Mutating an antibody Fv against a Chloroflexota monooxygenase

The target is an antibiotic biosynthesis monooxygenase from Chloroflexota, or possibly one domain of it: MEVPIVITEVAIFTALPGKDDQLGHAILQGLDIVRQHSECITAHATRCIEQPGRYMVNIVWTSLEAHTVDFRGGPLFPQWRGYIDGLIEGSAEIFHYQPF

The starting Fv, numbered sequentially along each chain, is: VH: QVQLVQSGAEVKKPGASVKLSCKASGYTTIYAFDHWVRQAPGQSLEWLGWISVERGRTQYSQKFQDRVTITRDTSARTSYMELSSLRSGDTAVYFCARADLLSFGRPFDYWGKGTLVTVSS VL: DIQMTQSPDSLAVSLGERATINCKSSQSLYDDYDGKNSLAWYQQKPGQPPKVLIYWASTRYSGVPDRFSASGSGTDFTLTISSLQAADVAVYYCHQSFSLPSTFGQGTKVEIK

The two are predicted to dock like this:
């Protein structure tokens, strides 16, 4: 039985100075918004051991366009970014991964 | 190394419809959009819409949304653009262009040679 | 819709000299979430489709010669040809993909002086 092909989004966020814990809490709250999307299969976050204000978010989508078109252009994206806006240094670093 | 091969020139009367094709050959990916863009004689480029290769989702320019339909035959690797209720202002070269689906500001990577559509009474 | 305005409409440059083309958008093309400007530059020769040169405002597309470079952020963008060659005679367009409909500048014709 073949496993369905899904796409993993990996997003890296780095907290502004003094915002390490706030960003972590905001990410967890924001992922509840992301999970409401019908094309989101799983979503979770981990904290970098070497750099405590650096977080990795892993979201499994049913397809690449589920993230880059439907979510990014849909009503949930503003709600998601509303949790993390003002807490991150620079911009999100985002890549997508397919099974190989 | 993707090549987009477009259908041949068309001459139409006002009020008619035209359906243009764009076939992809060479190495292709499903993580892409096929865009349609036109260029009237001596004018700049005007975006009409796109269709996603993987799932066939579409978005249209508001200016054209009542007259344009973009479709795809996945087995033939071919996208189609149909423009209805033609008028003389629709005379242009119509291009298809392929862009990476990760198109947070990414470009149109590959372009077809274009199809001239002439609308005259 | 985002309006894209290029300047100049045309320019003549001696072979081996620098050509500079400006593009201005009616609103910012920068998204601070991913840190990208949704701005590309294309070259179009007579009877041919456009060919991409630059994306994300400053990233050179694969296979594009080093004499092509670009800069800018937000609303003001520049394409530079550091040493003009005969093969560079063309019309150049800037293009925004920040919001739908994506839109193009009116074009800048580059000629040999």
């Amino acid at each position: 039985m073949e496993v369905p092909i899904v796409i993993t989004e990996v997003a890296i966020f780095t907290a502004l100075p003094g915002k390490d814990d706030q960003l972590g809490h905001a990410i967890l709250q924001g992922l509840d918004i992301v999970r409401q999307h019908s094309e989101c299969i799983t979503a979770h976050a981990t904290r970098c051991i070497e750099q405590p204000g650096r977080y990795m978010v892993n979201i499994v989508w049913t397809s690449l366009e589920a993230h880059t078109v439907d979510f990014r252009g849909g009503p949930l994206f503003p709600q998601w970014r509303g949790y993390i806006d003002g807490l991150i240094e620079g911009s999100a670093e985002i890549f997508h991964y397919q099974p190989f | 190394q993707v090549q987009l091969v477009q259908s041949g020139a068309e001459v139409k009367k006002p009020g008619a419809s035209v359906k243009l094709s764009c076939k992809a050959s060479g190495y292709t990916t499903i993580y892409a959009f096929d865009h349609w863009v036109r260029q009237a004689p001596g004018q700049s480029l005007e975006w009409l819409g796109w269709i996603s290769v993987e799932r066939g989702r579409t978005q249209y320019s508001q200016k054209f949304q009542d007259r344009v339909t973009i479709t795809r035959d996945t087995s033939a690797r071919t996208s189609y653009m149909e423009l209805s209720s033609l008028r003389s202002g629709d005379t242009a070269v119509y291009f298809c262009a392929r862009a990476d689906l990760l198109s947070f500001g990414r470009p149109f990577d590959y372009w077809g040679k274009g199809t001239l559509v002439t609308v005259s009474s | 819709d985002i309006q894209m305005t290029q300047s100049p409409d045309s320019l003549a440059v001696s072979l081996g000299e620098r050509a500079t083309i400006n593009c201005k958008s009616s609103q910012s093309l920068y998204d601070d979430y991913d840190g990208k400007n949704s701005l590309a530059w294309y070259q179009q020769k007579p009877g041919q489709p456009p060919k991409v040169l630059i994306y994300w405002a400053s990233t050179r597309y694969s296979g594009v010669p080093d004499r092509f470079s670009a800069s800018g952020s937000g609303t003001d963008f520049t394409l530079t040809i550091s040493s003009l060659q005969a093969a560079d005679v063309a019309v150049y367009y800037c293009h925004q993909s920040f919001s739908l409909p994506s839109t193009f500048g009116q074009g800048t014709k580059v000629e040999i002086k």

Every structure and binding effect here is a prediction from computer-built interfaces, not a measurement.

1. The first candidate puts tyrosine in place of heavy-chain Ser52 and Arg55, and tryptophan in place of heavy-chain Phe104. It underperforms the starting design badly in silico. In CDR-H2, Ser52 normally hydrogen-bonds to target Glu65, and Arg55 forms a salt bridge with target Glu39; in CDR-H3, Phe104 rests against target Arg72. The candidate has no reliable pose, so we can only suspect lost charge pairing or crowding by the rings.

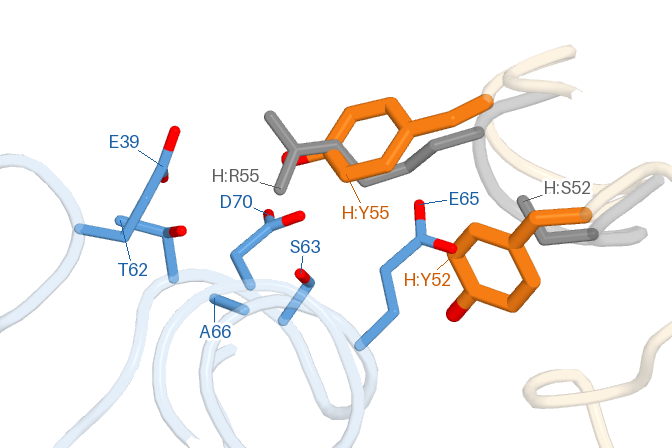
Tyrosines at heavy-chain 52 and 55, laid onto the earlier pose near target Glu39, Ser63 and Glu65, with old side chains gray, new ones orange and target residues blue. These views use one predicted model apiece and draw its polar contacts as dashes; the discussion ignores those that don't recur across predictions.

2. Next, tyrosine in place of heavy-chain Arg55 comes with valine in place of light-chain Tyr33. This pair also underperforms heavily, with no clear binding mode. Tyr33, in CDR-L1, nestles among target Phe13, Phe77, Trp80, Arg81, Ala92 and Ile94, and hydrogen-bonds to Trp80. Valine is probably too short for that largely hydrophobic pocket, though losing Arg55 may also contribute.

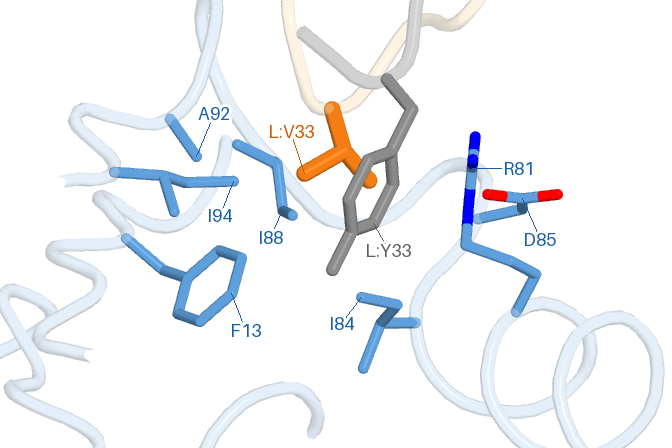
Valine in place of light-chain Tyr33, with target Phe13, Arg81, Ala92 and Ile94.

3. With tryptophan in place of heavy-chain Arg106 and tyrosine in place of light-chain Ser38, the candidate performs on a par with the start. Neither original residue holds a steady target contact. Nor does the tryptophan, and the tyrosine only grazes target Arg72. Heavy-chain Arg57 gains a salt bridge to target Glu65, without evident benefit, and we keep the starting design.

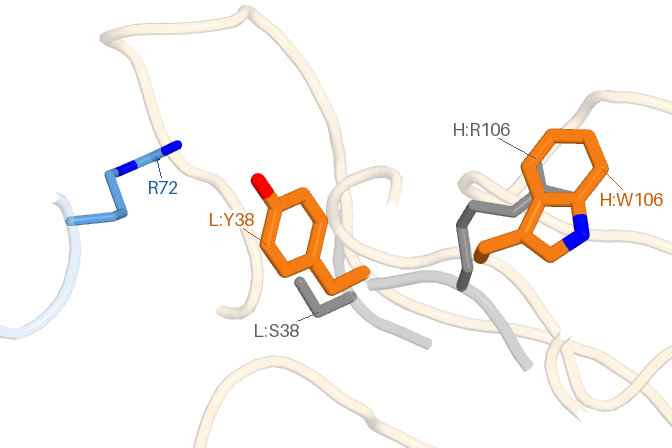
Tyrosine at light-chain 38 and tryptophan at heavy-chain 106, with target Arg72.

4. Now take isoleucine in place of heavy-chain Leu101 and glycine in place of light-chain Tyr33. In silico, the result underperforms by a wide margin. Leu101, in CDR-H3, has no lasting contact to lose, whereas glycine removes the whole ring that fills the pocket. The pose is uncertain, but an empty pocket is the likelier explanation.

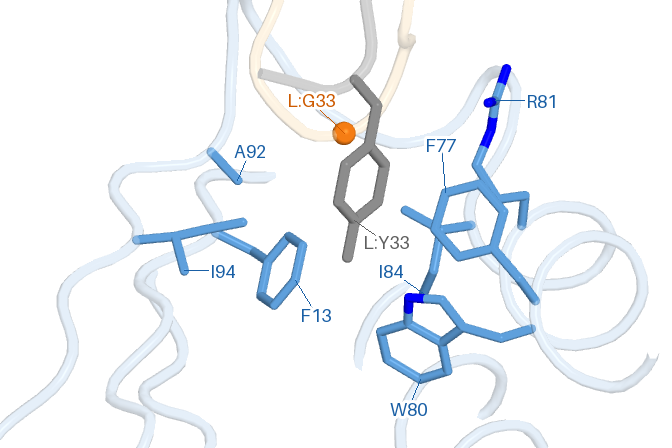
Glycine in place of light-chain Tyr33, with target Phe13, Phe77, Trp80 and Ile94.

5. This candidate has histidine in place of heavy-chain Arg55, and glutamate in place of both heavy-chain Phe104 and light-chain Tyr33. It underperforms severely, and no dependable complex emerges. Histidine is shorter than arginine and mostly neutral, a poor partner for target Glu39. Glutamate at light-chain 33 would bring charge among hydrophobic side chains. Either could be costly, as could losing the Phe104 ring.

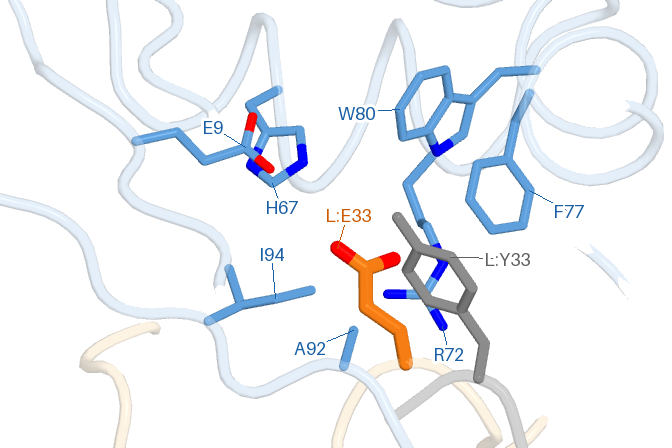
Glutamate in place of light-chain Tyr33, laid onto the earlier pose near target Arg72, Phe77, Trp80 and Ile94.

6. Valine in place of heavy-chain Phe33, together with glycine in place of light-chain Tyr33, underperforms sharply. Phe33, in CDR-H1, ordinarily leans on Val69 of a target helix. Both mutations remove hydrophobic surface, and the model cannot settle on a pose. Since the glycine also appears in candidate 4, we learn little about the valine itself.

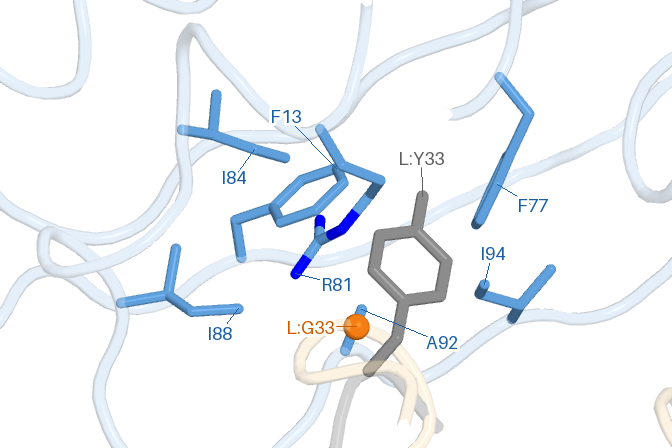
Glycine in place of light-chain Tyr33, with target Phe13, Phe77, Arg81 and Ala92.

7. Here we have asparagine in place of heavy-chain Arg55, tyrosine in place of heavy-chain Arg57 and phenylalanine in place of light-chain Asp34. The candidate greatly underperforms. The original residues form salt bridges with target Glu39, Asp70 and Arg72, respectively, and every replacement is neutral. The pose is unresolved, but the result suggests that matching the target's charges matters.

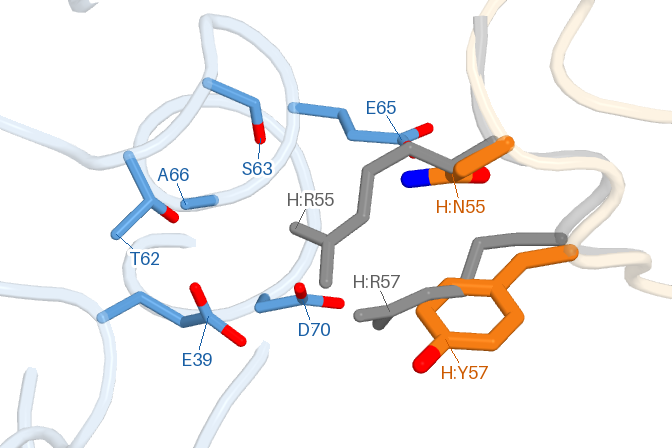
Asparagine at heavy-chain 55 and tyrosine at heavy-chain 57, laid onto the earlier pose near target Glu39, Glu65 and Asp70.

8. What about glutamine in place of heavy-chain Ser52 and arginine in place of light-chain Gly35? They underperform substantially, leaving the placement in doubt. Both original residues are small and sit close to the target: Ser52 bonds to target Glu65, and the Gly35 backbone to Ser91 in a target loop. Longer side chains may not fit at one or both sites.

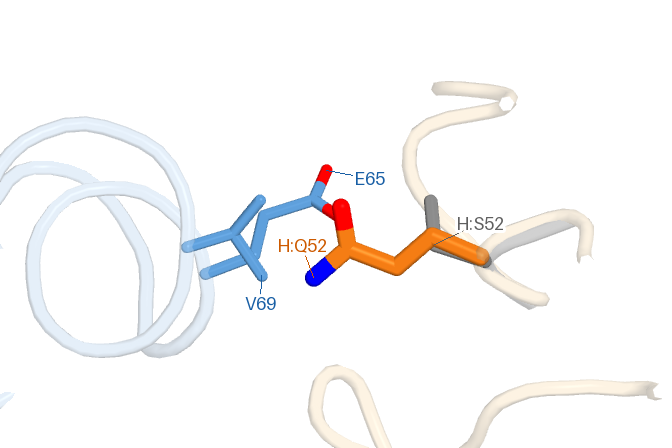
Glutamine in place of heavy-chain Ser52, laid onto the earlier pose near target Glu65 and Val69.

9. The next mutations are valine in place of heavy-chain Trp50, glutamine in place of heavy-chain Phe104 and leucine in place of light-chain Tyr33. The candidate underperforms, though less drastically. Leucine keeps part of the pocket packing and the backbone hydrogen bond to target Ala92, but loses target Phe13 and Trp80. Valine gives up the tryptophan's contact with target Val69, and glutamine finds no steady partner. Leucine seems a partial substitute for the ring, although the other mutations blur the comparison.

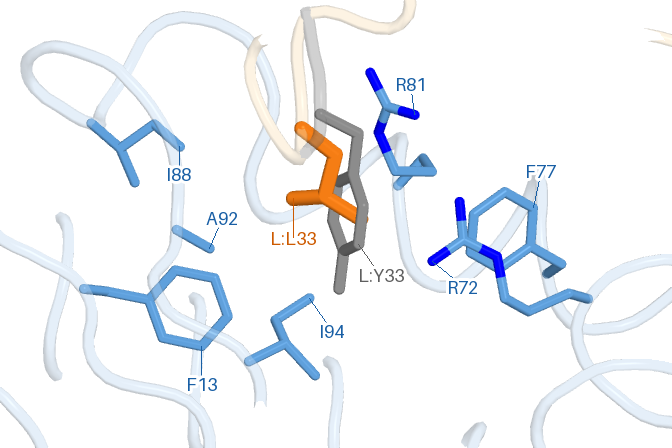
Leucine in place of light-chain Tyr33, with target Phe13, Phe77, Arg81 and Ile94.

10. Asparagine in place of heavy-chain Tyr31 is paired with glutamine in place of light-chain Gly35. We see a large underperformance and no trustworthy pose. Tyr31, in CDR-H1, normally touches target Ile7 and Leu64 and hydrogen-bonds to target Gln98. Losing that could matter, but as in candidate 8, Gly35 also acquires a side chain, which its loop may not accommodate. The start remains the best design so far.

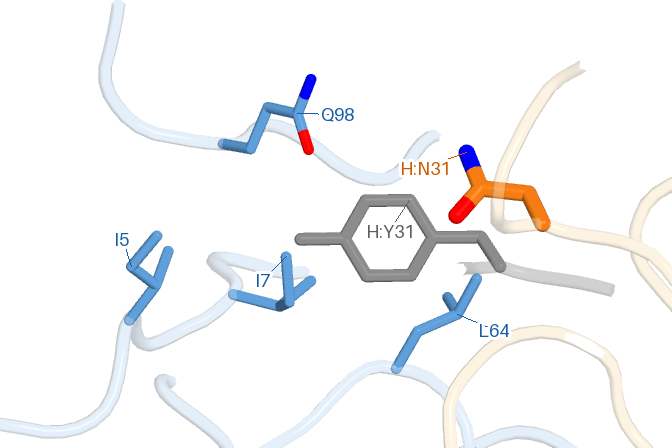
Asparagine in place of heavy-chain Tyr31, with target Ile7, Leu64 and Gln98.

11. Now glycine stands in place of heavy-chain Ser52, isoleucine in place of heavy-chain Leu101 and glutamine in place of light-chain Asp31. This candidate outperforms the start in silico and becomes the best design so far. Unlike leucine, Ile101 lies against target Leu64 and Glu65, and makes a backbone hydrogen bond to target Thr68. Gly52 only brushes Glu65, and Gln31 trades salt bridges with target Arg72 and Arg81 for a hydrogen bond to Arg81. Heavy-chain Arg55 also loses its bridge to target Glu39. Closer packing on the helix plausibly outweighs these losses, but no mutation is tested alone.

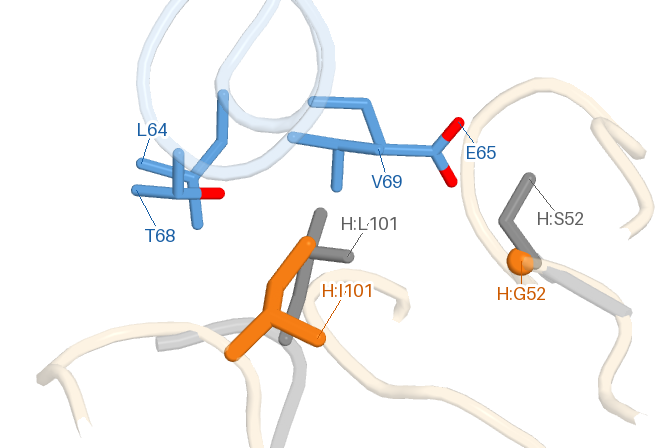
Isoleucine at heavy-chain 101 and glycine at heavy-chain 52, with target Leu64, Glu65, Thr68 and Val69.

12. On that design, we try serine in place of heavy-chain Thr29 and tyrosine in place of light-chain Ser38. The pair underperforms markedly. Position 29 has no steady contact either way. Tyr38 hydrogen-bonds to target Arg72, but light-chain Asp34 loses its salt bridge to that arginine, and heavy-chain Ile101 comes away from target Leu64 and Glu65. The tyrosine is tolerated in candidate 3, so any disruption it causes seems to depend on the surrounding sequence.

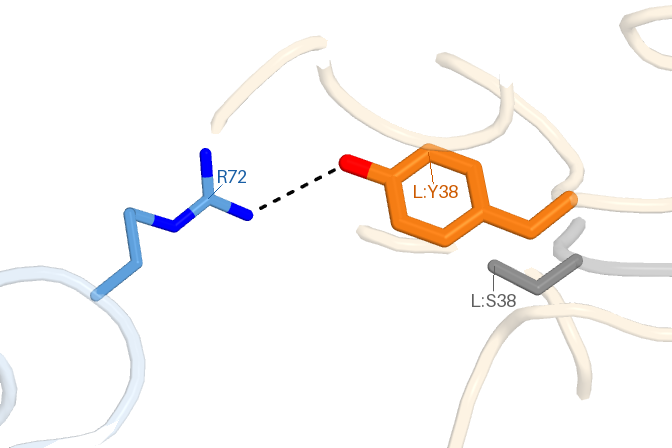
Tyrosine in place of light-chain Ser38, with target Arg72.

13. Glutamate in place of heavy-chain Tyr31, with aspartate in place of light-chain Gln31, underperforms the best design so far by a long way. The aspartate recovers its salt bridges to target Arg72 and Arg81. The glutamate, however, loses target Ile7 and Gln98 and lands near target Glu65, and the pose shifts. Repulsion between these acids is a reasonable suspect.

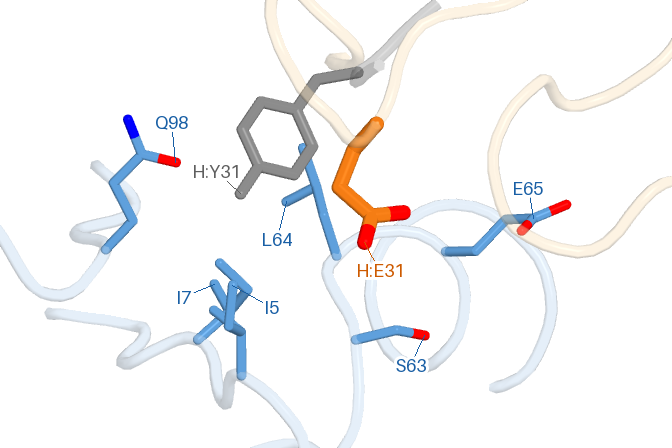
Glutamate in place of heavy-chain Tyr31, with target Ser63, Leu64 and Glu65.

14. This heavy-chain candidate carries lysine in place of Tyr31, and serine in place of both Arg55 and Gly56. It too underperforms heavily, without a convincing pose. Serine probably cannot reproduce the arginine's reach across target Thr62, Ser63 and Glu65. Gly56 scarcely meets the target but may help CDR-H2 turn, and the lysine's effect cannot be separated out.

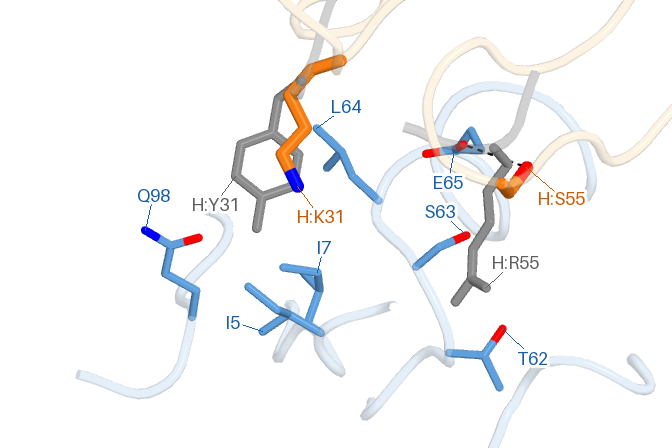
Lysine at heavy-chain 31 and serine at heavy-chain 55, with target Thr62, Ser63, Leu64 and Glu65.

15. We move to leucine in place of heavy-chain Phe33 and aspartate in place of light-chain Gln31. Together they outperform the best design so far, and both carry forward. Leucine keeps the contact with target Val69, which heavy-chain Ile101 now reaches too. Aspartate again pairs with target Arg72 and Arg81, and heavy-chain Arg57 gains a bridge to target Glu39. The restored charge pairing probably helps, which would put the trouble in candidate 13 on its glutamate.

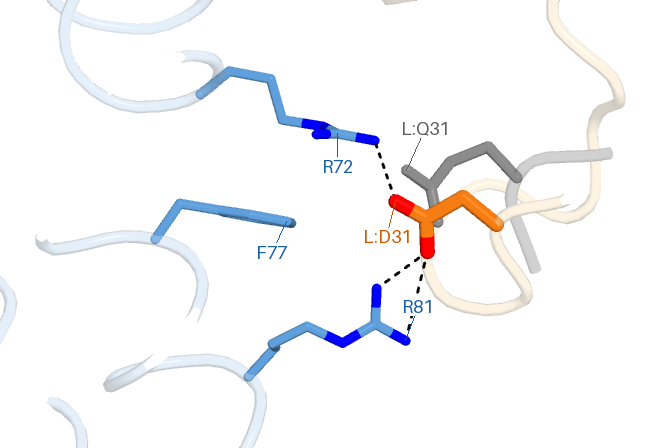
Aspartate in place of light-chain Gln31, with target Arg72, Phe77 and Arg81.

16. With asparagine in place of heavy-chain Tyr31 and glutamine in place of heavy-chain Phe104, the candidate outperforms in silico, and both mutations are kept. Asn31 still touches target Leu64 but loses the bond to target Gln98. Gln104 preserves the packing on target Arg72 and adds a hydrogen bond to the backbone of target Thr68, which phenylalanine's ring cannot make. Each mutation appears earlier in an underperforming candidate, so partners and background seem to matter.

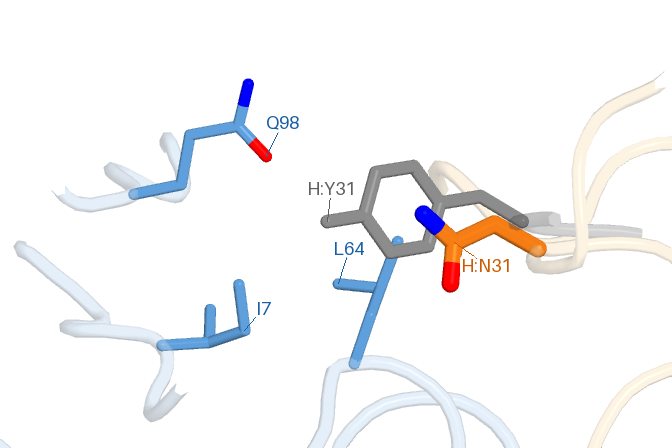
Asparagine in place of heavy-chain Tyr31, with target Ile7, Leu64 and Gln98.

Candidate 16 is the best overall, far outperforming the start in silico with a confidently modelled interface. It carries heavy-chain Asn31, Leu33, Gly52, Ile101 and Gln104, with the original light chain: VH: QVQLVQSGAEVKKPGASVKLSCKASGYTTINALDHWVRQAPGQSLEWLGWIGVERGRTQYSQKFQDRVTITRDTSARTSYMELSSLRSGDTAVYFCARADILSQGRPFDYWGKGTLVTVSS VL: DIQMTQSPDSLAVSLGERATINCKSSQSLYDDYDGKNSLAWYQQKPGQPPKVLIYWASTRYSGVPDRFSASGSGTDFTLTISSLQAADVAVYYCHQSFSLPSTFGQGTKVEIK

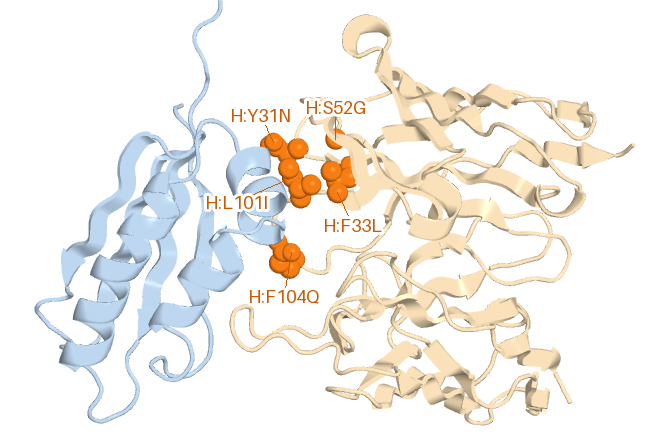
The final complex, with the target pale blue, the binder pale orange and side chains that differ from the start as orange spheres.

So what does this target want? The predictions favor tyrosine at light-chain 33, filling the pocket around target Phe13, Phe77 and Trp80. Around it, they favor light-chain Asp31, Asp32 and Asp34 facing target Arg72 and Arg81. The target's acidic patch calls for the opposite charge, with heavy-chain Arg55 and Arg57 meeting target Glu39 and Asp70.

Along the helix bearing target Leu64 and Val69, the predictions favor hydrophobic packing from heavy-chain Trp50 and Ile101, with neutral amides at heavy-chain 31 and 104 and a small residue at heavy-chain 52. They argue against shrinking or charging light-chain Tyr33, replacing heavy-chain Arg55, enlarging heavy-chain 52 or light-chain Gly35, and adding an acid at heavy-chain 31. Because the mutations always come in groups, each preference remains an inference.